The target is a PqqD family protein from Bacillus. Its site is a largely helical surface where exposed hydrophobic side chains lie among acidic residues, with lysines toward one end.

Target sequence: MLRILLNKDLLVYEENNEMILINMVKNKFYALDYMGTVIWKEIVREKNVKKIIEYICNEFNAEYQEVEDDILNFIFELKKAGVIKIA

The starting antibody Fv: VH: QVQLVQSGAEVKKPGSSVKVSCKASGGSFSDYAISWVRQAPGQGLEYLGWIAPELGVTKYNEKFKGRVTITADKSTSTAYMELSSLRSEDTAVYYCARGDGSSSFGFGALDYWGQGTMVTVSS VL: DVVMTQSPLSLPVTLGQPASISCRSSQSLLGFRGINSLYWFQQRPGQSPRRLIYKASNRDSGVPDRFSGSGSGTDFTLKISRVEAEDVGVYYCMQSRPRPPTFGQGTKLEIK

Every statement about binding here rests on computed structures and rankings, with nothing measured by experiment. Numbering runs sequentially along each chain. Antibody residues are marked heavy or light, and unmarked residues belong to the target. Each variant is made from and compared with the reference, the best design so far.

Heavy L55K with heavy F105I is predicted to weaken binding greatly. In the reference, both original side chains rest against Phe76, and heavy Leu55 also reaches Ile86. The variant cannot be placed reliably, but a charge brought to this hydrophobic patch is a plausible liability.

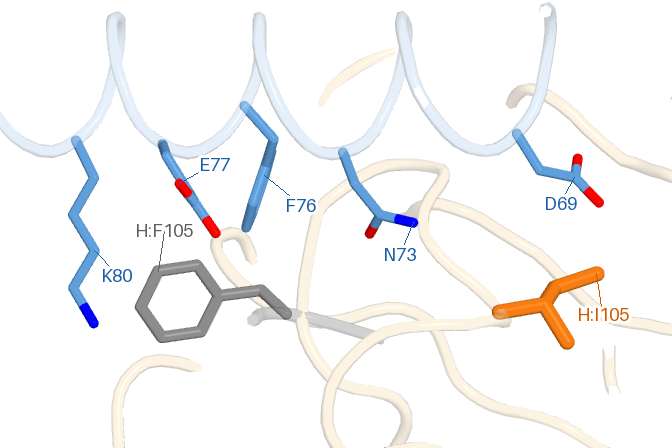
Heavy F105I is overlaid on the earlier pose near Asn73, Phe76 and Glu77, with the old side chain gray, the new one orange and target residues blue. Dashes in these pictures mark polar contacts in a single prediction; the description keeps to bonds found in a majority of the models.

Heavy L55P, heavy F105E and light R97F together rank far lower. The same two partners of Phe76 are replaced, along with the arginine that forms a salt bridge to Glu66. No dependable pose emerges, so the loss of hydrophobic cover and charge pairing is only an inferred cause.

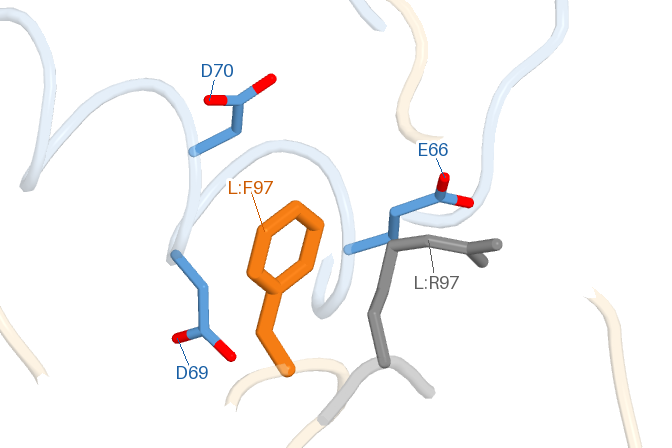
Light R97F is shown with Glu66, Asp69 and Asp70.

Heavy F107M with light F32K is predicted to be harmless, though it does not displace the reference. Methionine gives up the ring's contacts with Leu72, Asn73 and Phe76. Lysine only grazes Ala62, whereas light Phe32 lies against Met35, Ile56, Phe60, Val67 and Asp70. Light Arg97 also loses its packing against Glu66. New contacts from heavy Leu55 to Leu2 and heavy Val57 to Leu72 may compensate, but hardly explain such tolerance.

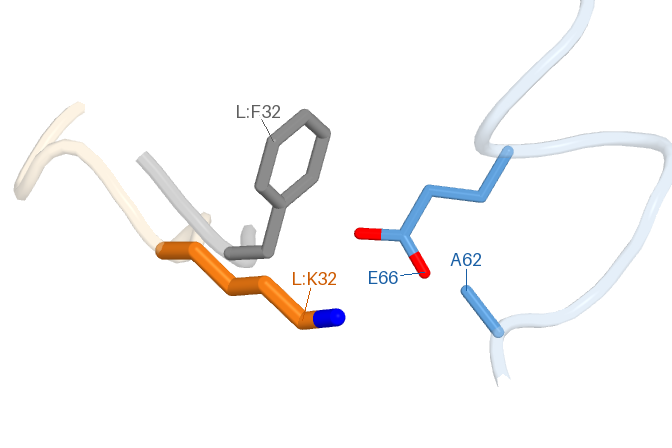
Light F32K appears near Ala62 and Glu66, with the old binder overlaid on the new pose.

Heavy D31S, heavy G106N and light S37F bring a predicted loss. Heavy Asp31 sits against Lys80, while serine only brushes it and Phe76. Heavy position 106 keeps its backbone hydrogen bond to Asn73, and packing is added between light Phe37 and Asp70 and between light Arg99 and Asp69. Removing an acid beside a lysine may outweigh these additions.

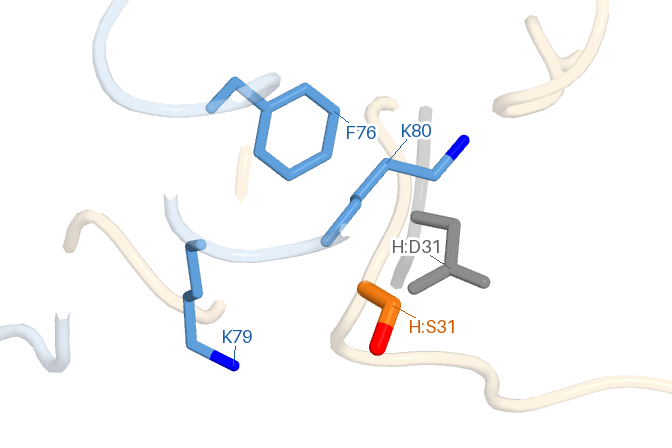
Heavy D31S is shown with Phe76, Lys79 and Lys80.

Heavy A52V, heavy L55V and light R97F are expected to reduce affinity. Heavy Ala52 has no stable contact to lose, but the other changes shorten the leucine spanning Phe76 and Ile86 and remove the charge paired with Glu66. Either could matter, and the variant's pose is too uncertain to say.

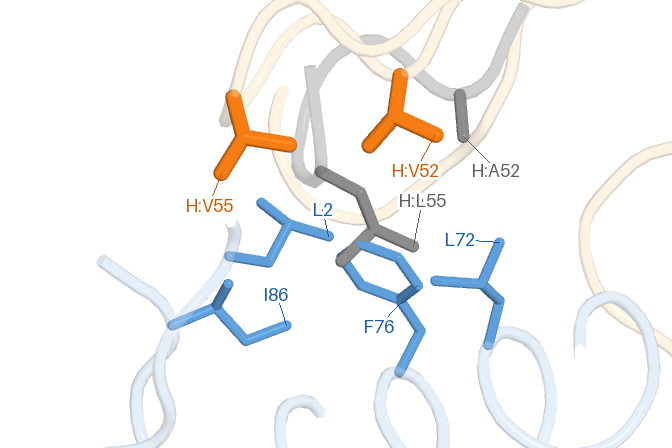
Heavy L55V and A52V appear with Leu2, Leu72, Phe76 and Ile86.

Heavy D31Q with light S96E gives a large predicted loss. One change neutralizes the acid next to Lys80, and the other puts an acid where serine skims Asp69. Both look electrostatically unfavorable, although there is no trustworthy structure to confirm this.

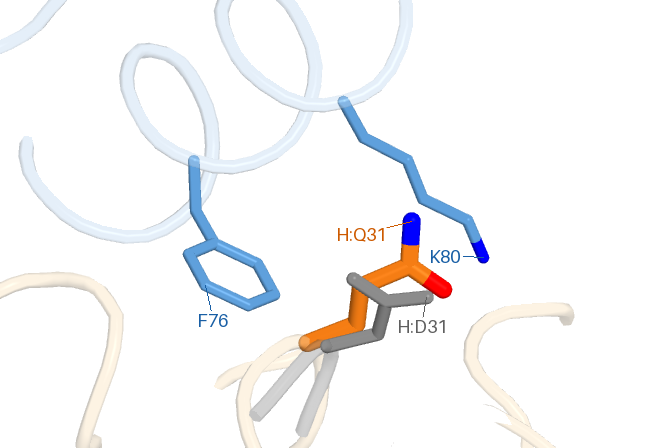
Heavy D31Q is overlaid on the earlier pose beside Phe76 and Lys80.

Heavy S30V, light R33H and light R99S are predicted to be very harmful. Heavy Ser30 has only a glancing contact with Phe76, but light Arg33 pairs with the target's Asp33, and light Arg99 lies along Gln65 while bridging Glu68 and Asp69. The new arrangement is unresolved. Withdrawing positive charge from an acidic surface is the likeliest cost.

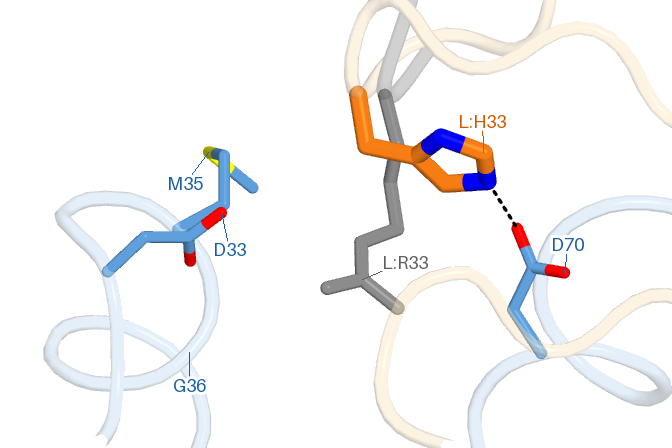
Light R33H is shown with the target's Asp33, Met35 and Asp70.

Heavy E54D, light I35D and light R97K are predicted to strengthen binding, and this variant becomes the reference. The shorter heavy Asp54 keeps the salt bridge to Lys79 but leaves Phe76. Light Lys97 stays against Glu66 without the former salt bridge, and light position 35 has no lasting contact before or after. The gain may be indirect, since light Phe32 adds packing and a backbone hydrogen bond to Glu66, and light Arg33 settles against Asp70.

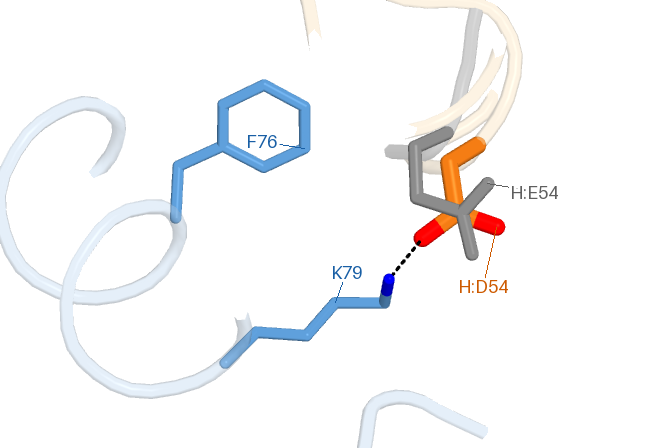
Heavy E54D appears beside Phe76 and Lys79.

Heavy S30R, G101L and S102D rank lower. The arginine adds only a faint touch of Lys79 to that of Phe76. Heavy positions 101 and 102 both lose a marginal contact with Lys80, the leucine finding no steady partner and the aspartate just reaching Asn73. These small differences do not clearly explain the loss.

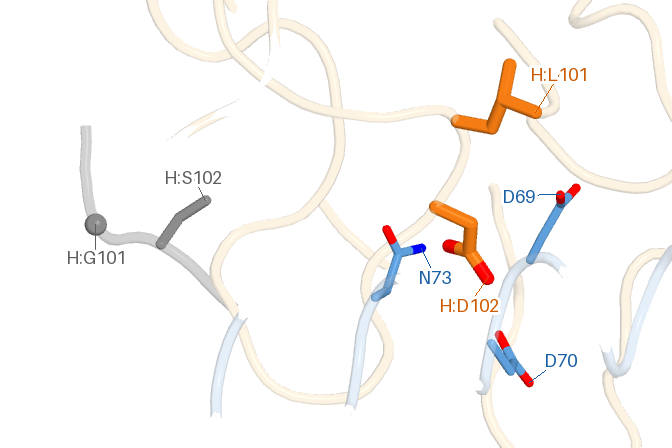
Heavy G101L and S102D are shown near Asp69, Asp70 and Asn73, with the old binder overlaid on the new pose.

Heavy D31G, heavy S103R and light R99K are expected to reduce affinity sharply. Glycine forfeits heavy Asp31's salt bridge to Lys79 and most of its contact with Lys80. Light Lys99 retains a positive charge but loses the bridges to Glu68 and Asp69, perhaps because arginine's broad guanidinium group spans neighboring acids better. Heavy Arg103 gains contact with Asn73 and a backbone hydrogen bond to Glu77, but this and gains elsewhere apparently fall short.

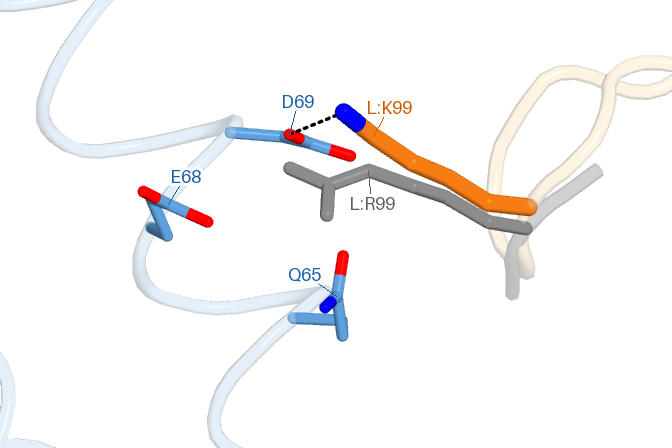
Light R99K appears with Gln65, Glu68 and Asp69.

Heavy D54W, light R33K and light R99Q rank far lower. Each replaces a residue engaged in charge pairing: heavy Asp54 with Lys79, light Arg33 now with Asp70, and light Arg99 with Glu68 and Asp69. Disruption of those pairs is a reasonable explanation, though no reliable pose supports it.

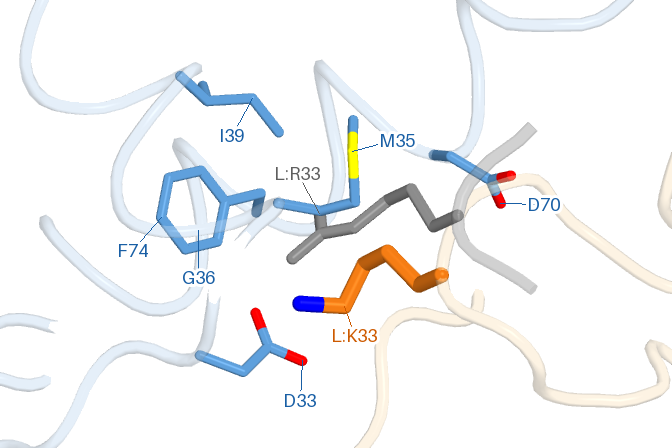
Light R33K is shown with the target's Asp33, Met35, Asp70 and Phe74.

Heavy A52I with light P98L yields a predicted gain, and both changes are carried forward. Neither original residue holds a steady contact. Isoleucine now reaches the ring of Phe76, a natural partner for an aliphatic side chain, and leucine meets Glu63. Either addition could account for the gain.

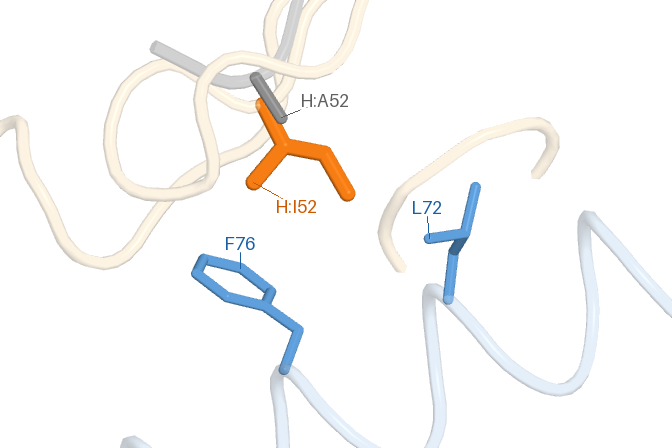
Heavy A52I appears beside Leu72 and Phe76.

Heavy S102N with heavy F107H leaves predicted binding about the same, so the reference stands. Asparagine just reaches Glu77, where serine has no stable partner, and histidine exchanges packing against Asp69 for a hydrogen bond to it. Heavy Asp31 adds a backbone hydrogen bond to Lys80. Such bonds may do little more than replace bonds to water.

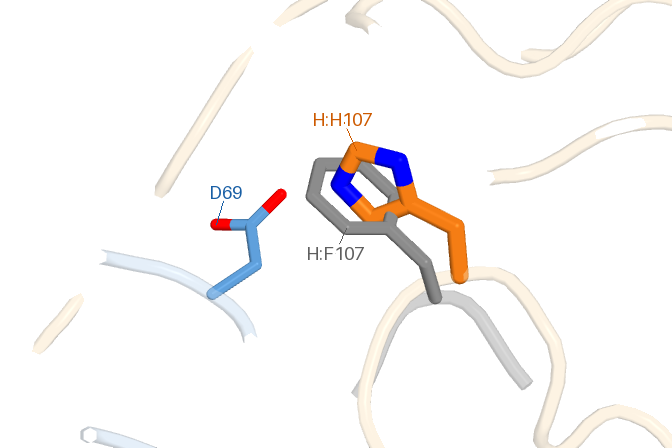
Heavy F107H is shown with Asp69.

Heavy S102N, S103T and F105Y are predicted to be neutral and are not kept. Heavy Phe105 lies against Asn73, Phe76 and Glu77, with a backbone hydrogen bond to Asn73, whereas tyrosine merely skims Asp70 and Asn73. A faint Glu77 contact passes from heavy position 103 to 102. Compensation may come from heavy Phe107 meeting Leu72 and a backbone hydrogen bond between heavy Asp31 and Lys80.

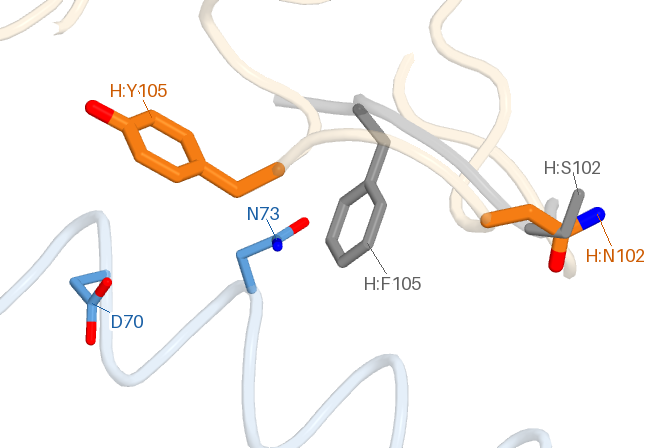
Heavy F105Y and S102N appear near Asp70 and Asn73, with the old binder overlaid on the new pose.

Heavy F107I with light K97R ranks about level with the reference, which is retained. Isoleucine trades the ring's contact with Asp69 for packing and a backbone hydrogen bond at Asn73. Arginine restores the salt bridge to Glu66, with no evident net benefit in this pairing.

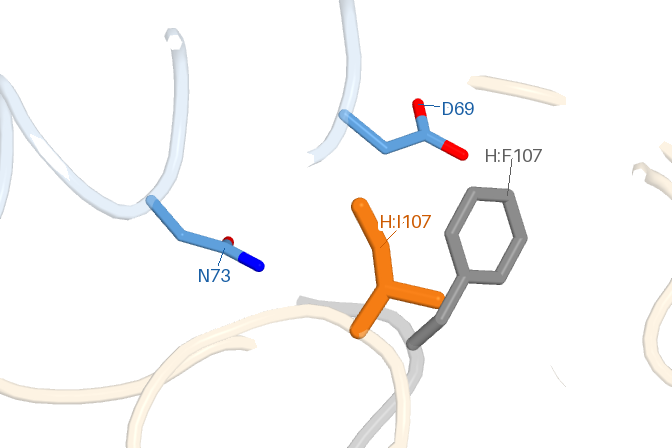
Heavy F107I is shown with Asp69 and Asn73.

Heavy D31I, light F32M and light L98Q are predicted to weaken binding severely. In the reference, heavy Asp31 meets Lys80, light Leu98 meets Glu63, and light Phe32 nestles among Ile56, Phe60, Ala62, Glu66, Val67 and Asp70. The variant has no dependable pose. Because light Phe32 is replaced without net loss in an earlier variant, the missing ring cannot simply be blamed, and the missing acid is also suspect.

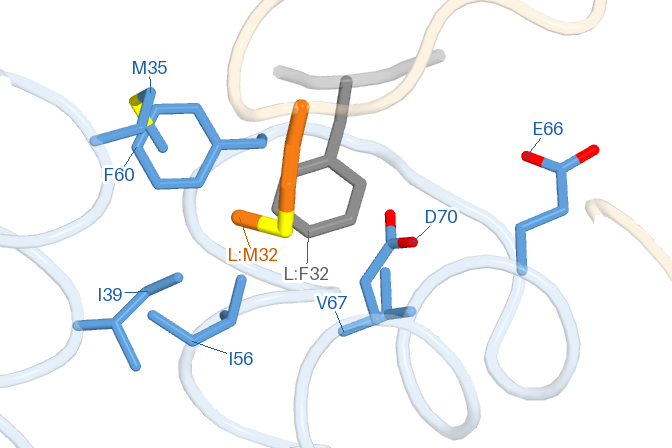
Light F32M appears with Met35, Ile56, Phe60, Val67 and Asp70.

Heavy D100E, F105Y and G108L are expected to enhance affinity and give the new reference. Glutamate, one methylene longer than aspartate, turns a marginal contact with Lys80 into a salt bridge. Tyrosine relinquishes the contacts of heavy Phe105, and leucine grazes Asp69 where glycine has no partner. Heavy Ser103 gains hydrogen bonds to Glu77, heavy Phe107 shifts from Asp69 to Leu72, and heavy Leu55 leaves Ile86. The new polar network plausibly drives the gain, though no change is tested alone.

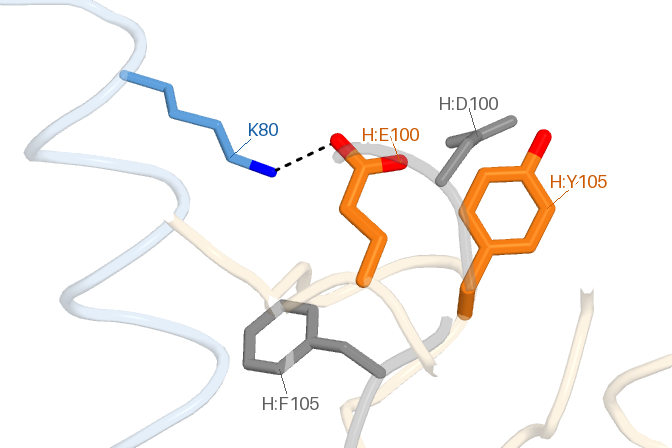
Heavy F105Y and D100E are shown with Lys80, with the old binder overlaid on the new pose.

Heavy S102L, light G31E and light L98F produce a large predicted loss. Leucine presses against Glu77 and Lys80, which serine only brushes. Heavy Glu100 loses its bridge to Lys80, heavy Asp31 switches from Lys79 to Lys80, and heavy Leu55 leaves Leu2. Light Glu31 makes fuller contact with Glu66 than glycine does but brings its charge close to Asp70, while light position 98 swaps a faint touch of Glu63 for one of Gln65. Repulsion and disturbed lysine pairing probably both contribute.

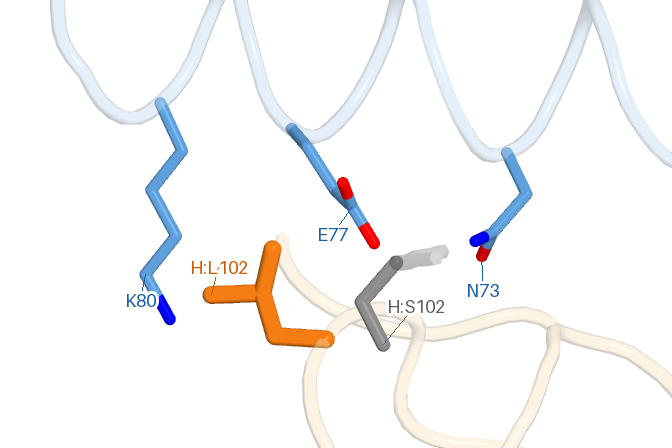
Heavy S102L appears with Asn73, Glu77 and Lys80.

The best design overall carries heavy A52I, E54D, D100E, F105Y and G108L with light I35D, R97K and P98L. It ranks far higher than the start, and its interface is predicted with confidence.

Its sequence: VH: QVQLVQSGAEVKKPGSSVKVSCKASGGSFSDYAISWVRQAPGQGLEYLGWIIPDLGVTKYNEKFKGRVTITADKSTSTAYMELSSLRSEDTAVYYCARGEGSSSYGFLALDYWGQGTMVTVSS VL: DVVMTQSPLSLPVTLGQPASISCRSSQSLLGFRGDNSLYWFQQRPGQSPRRLIYKASNRDSGVPDRFSGSGSGTDFTLKISRVEAEDVGVYYCMQSKLRPPTFGQGTKLEIK

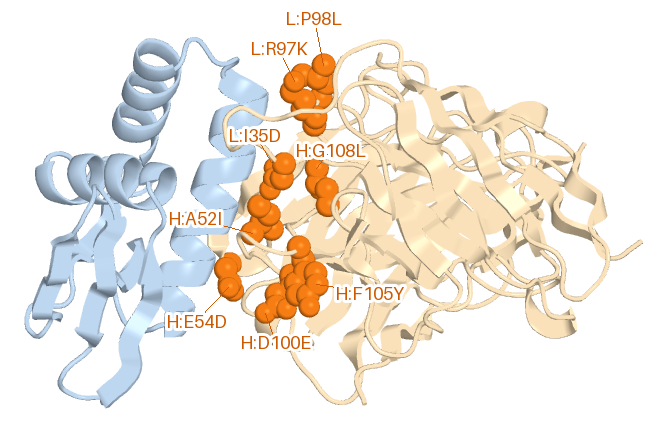
The final complex shows the target in pale blue and the binder in pale orange, with side chains that differ from the start as orange spheres.

The predictions favor a binder that matches both charged regions of this site and covers its hydrophobic patches. Lys79 and Lys80 call for acids, supplied by heavy Asp31 and Glu100, with heavy Asp54 nearby against Phe76. The acidic stretch calls for long basic side chains: light Arg99 for Glu68 and Asp69, light Arg33 for Asp70, heavy Lys59 for Glu68, and lysine or arginine at light position 97 beside Glu66.

Around Phe76, the favored designs carry sizable aliphatic residues at heavy positions 52 and 55, with heavy Ser103 hydrogen bonding to neighboring Glu77. Heavy Phe107 covers Leu72, Asn73 and Phe76, and light Phe32 covers the patch around Ile56 and Phe60, although neither ring appears indispensable. Since the changes come in groups, the cautions are inferences: the predictions disfavor removing heavy Asp31, replacing heavy Leu55, exchanging light Arg99 even for lysine, and placing new acids directly against Asp69 or Asp70.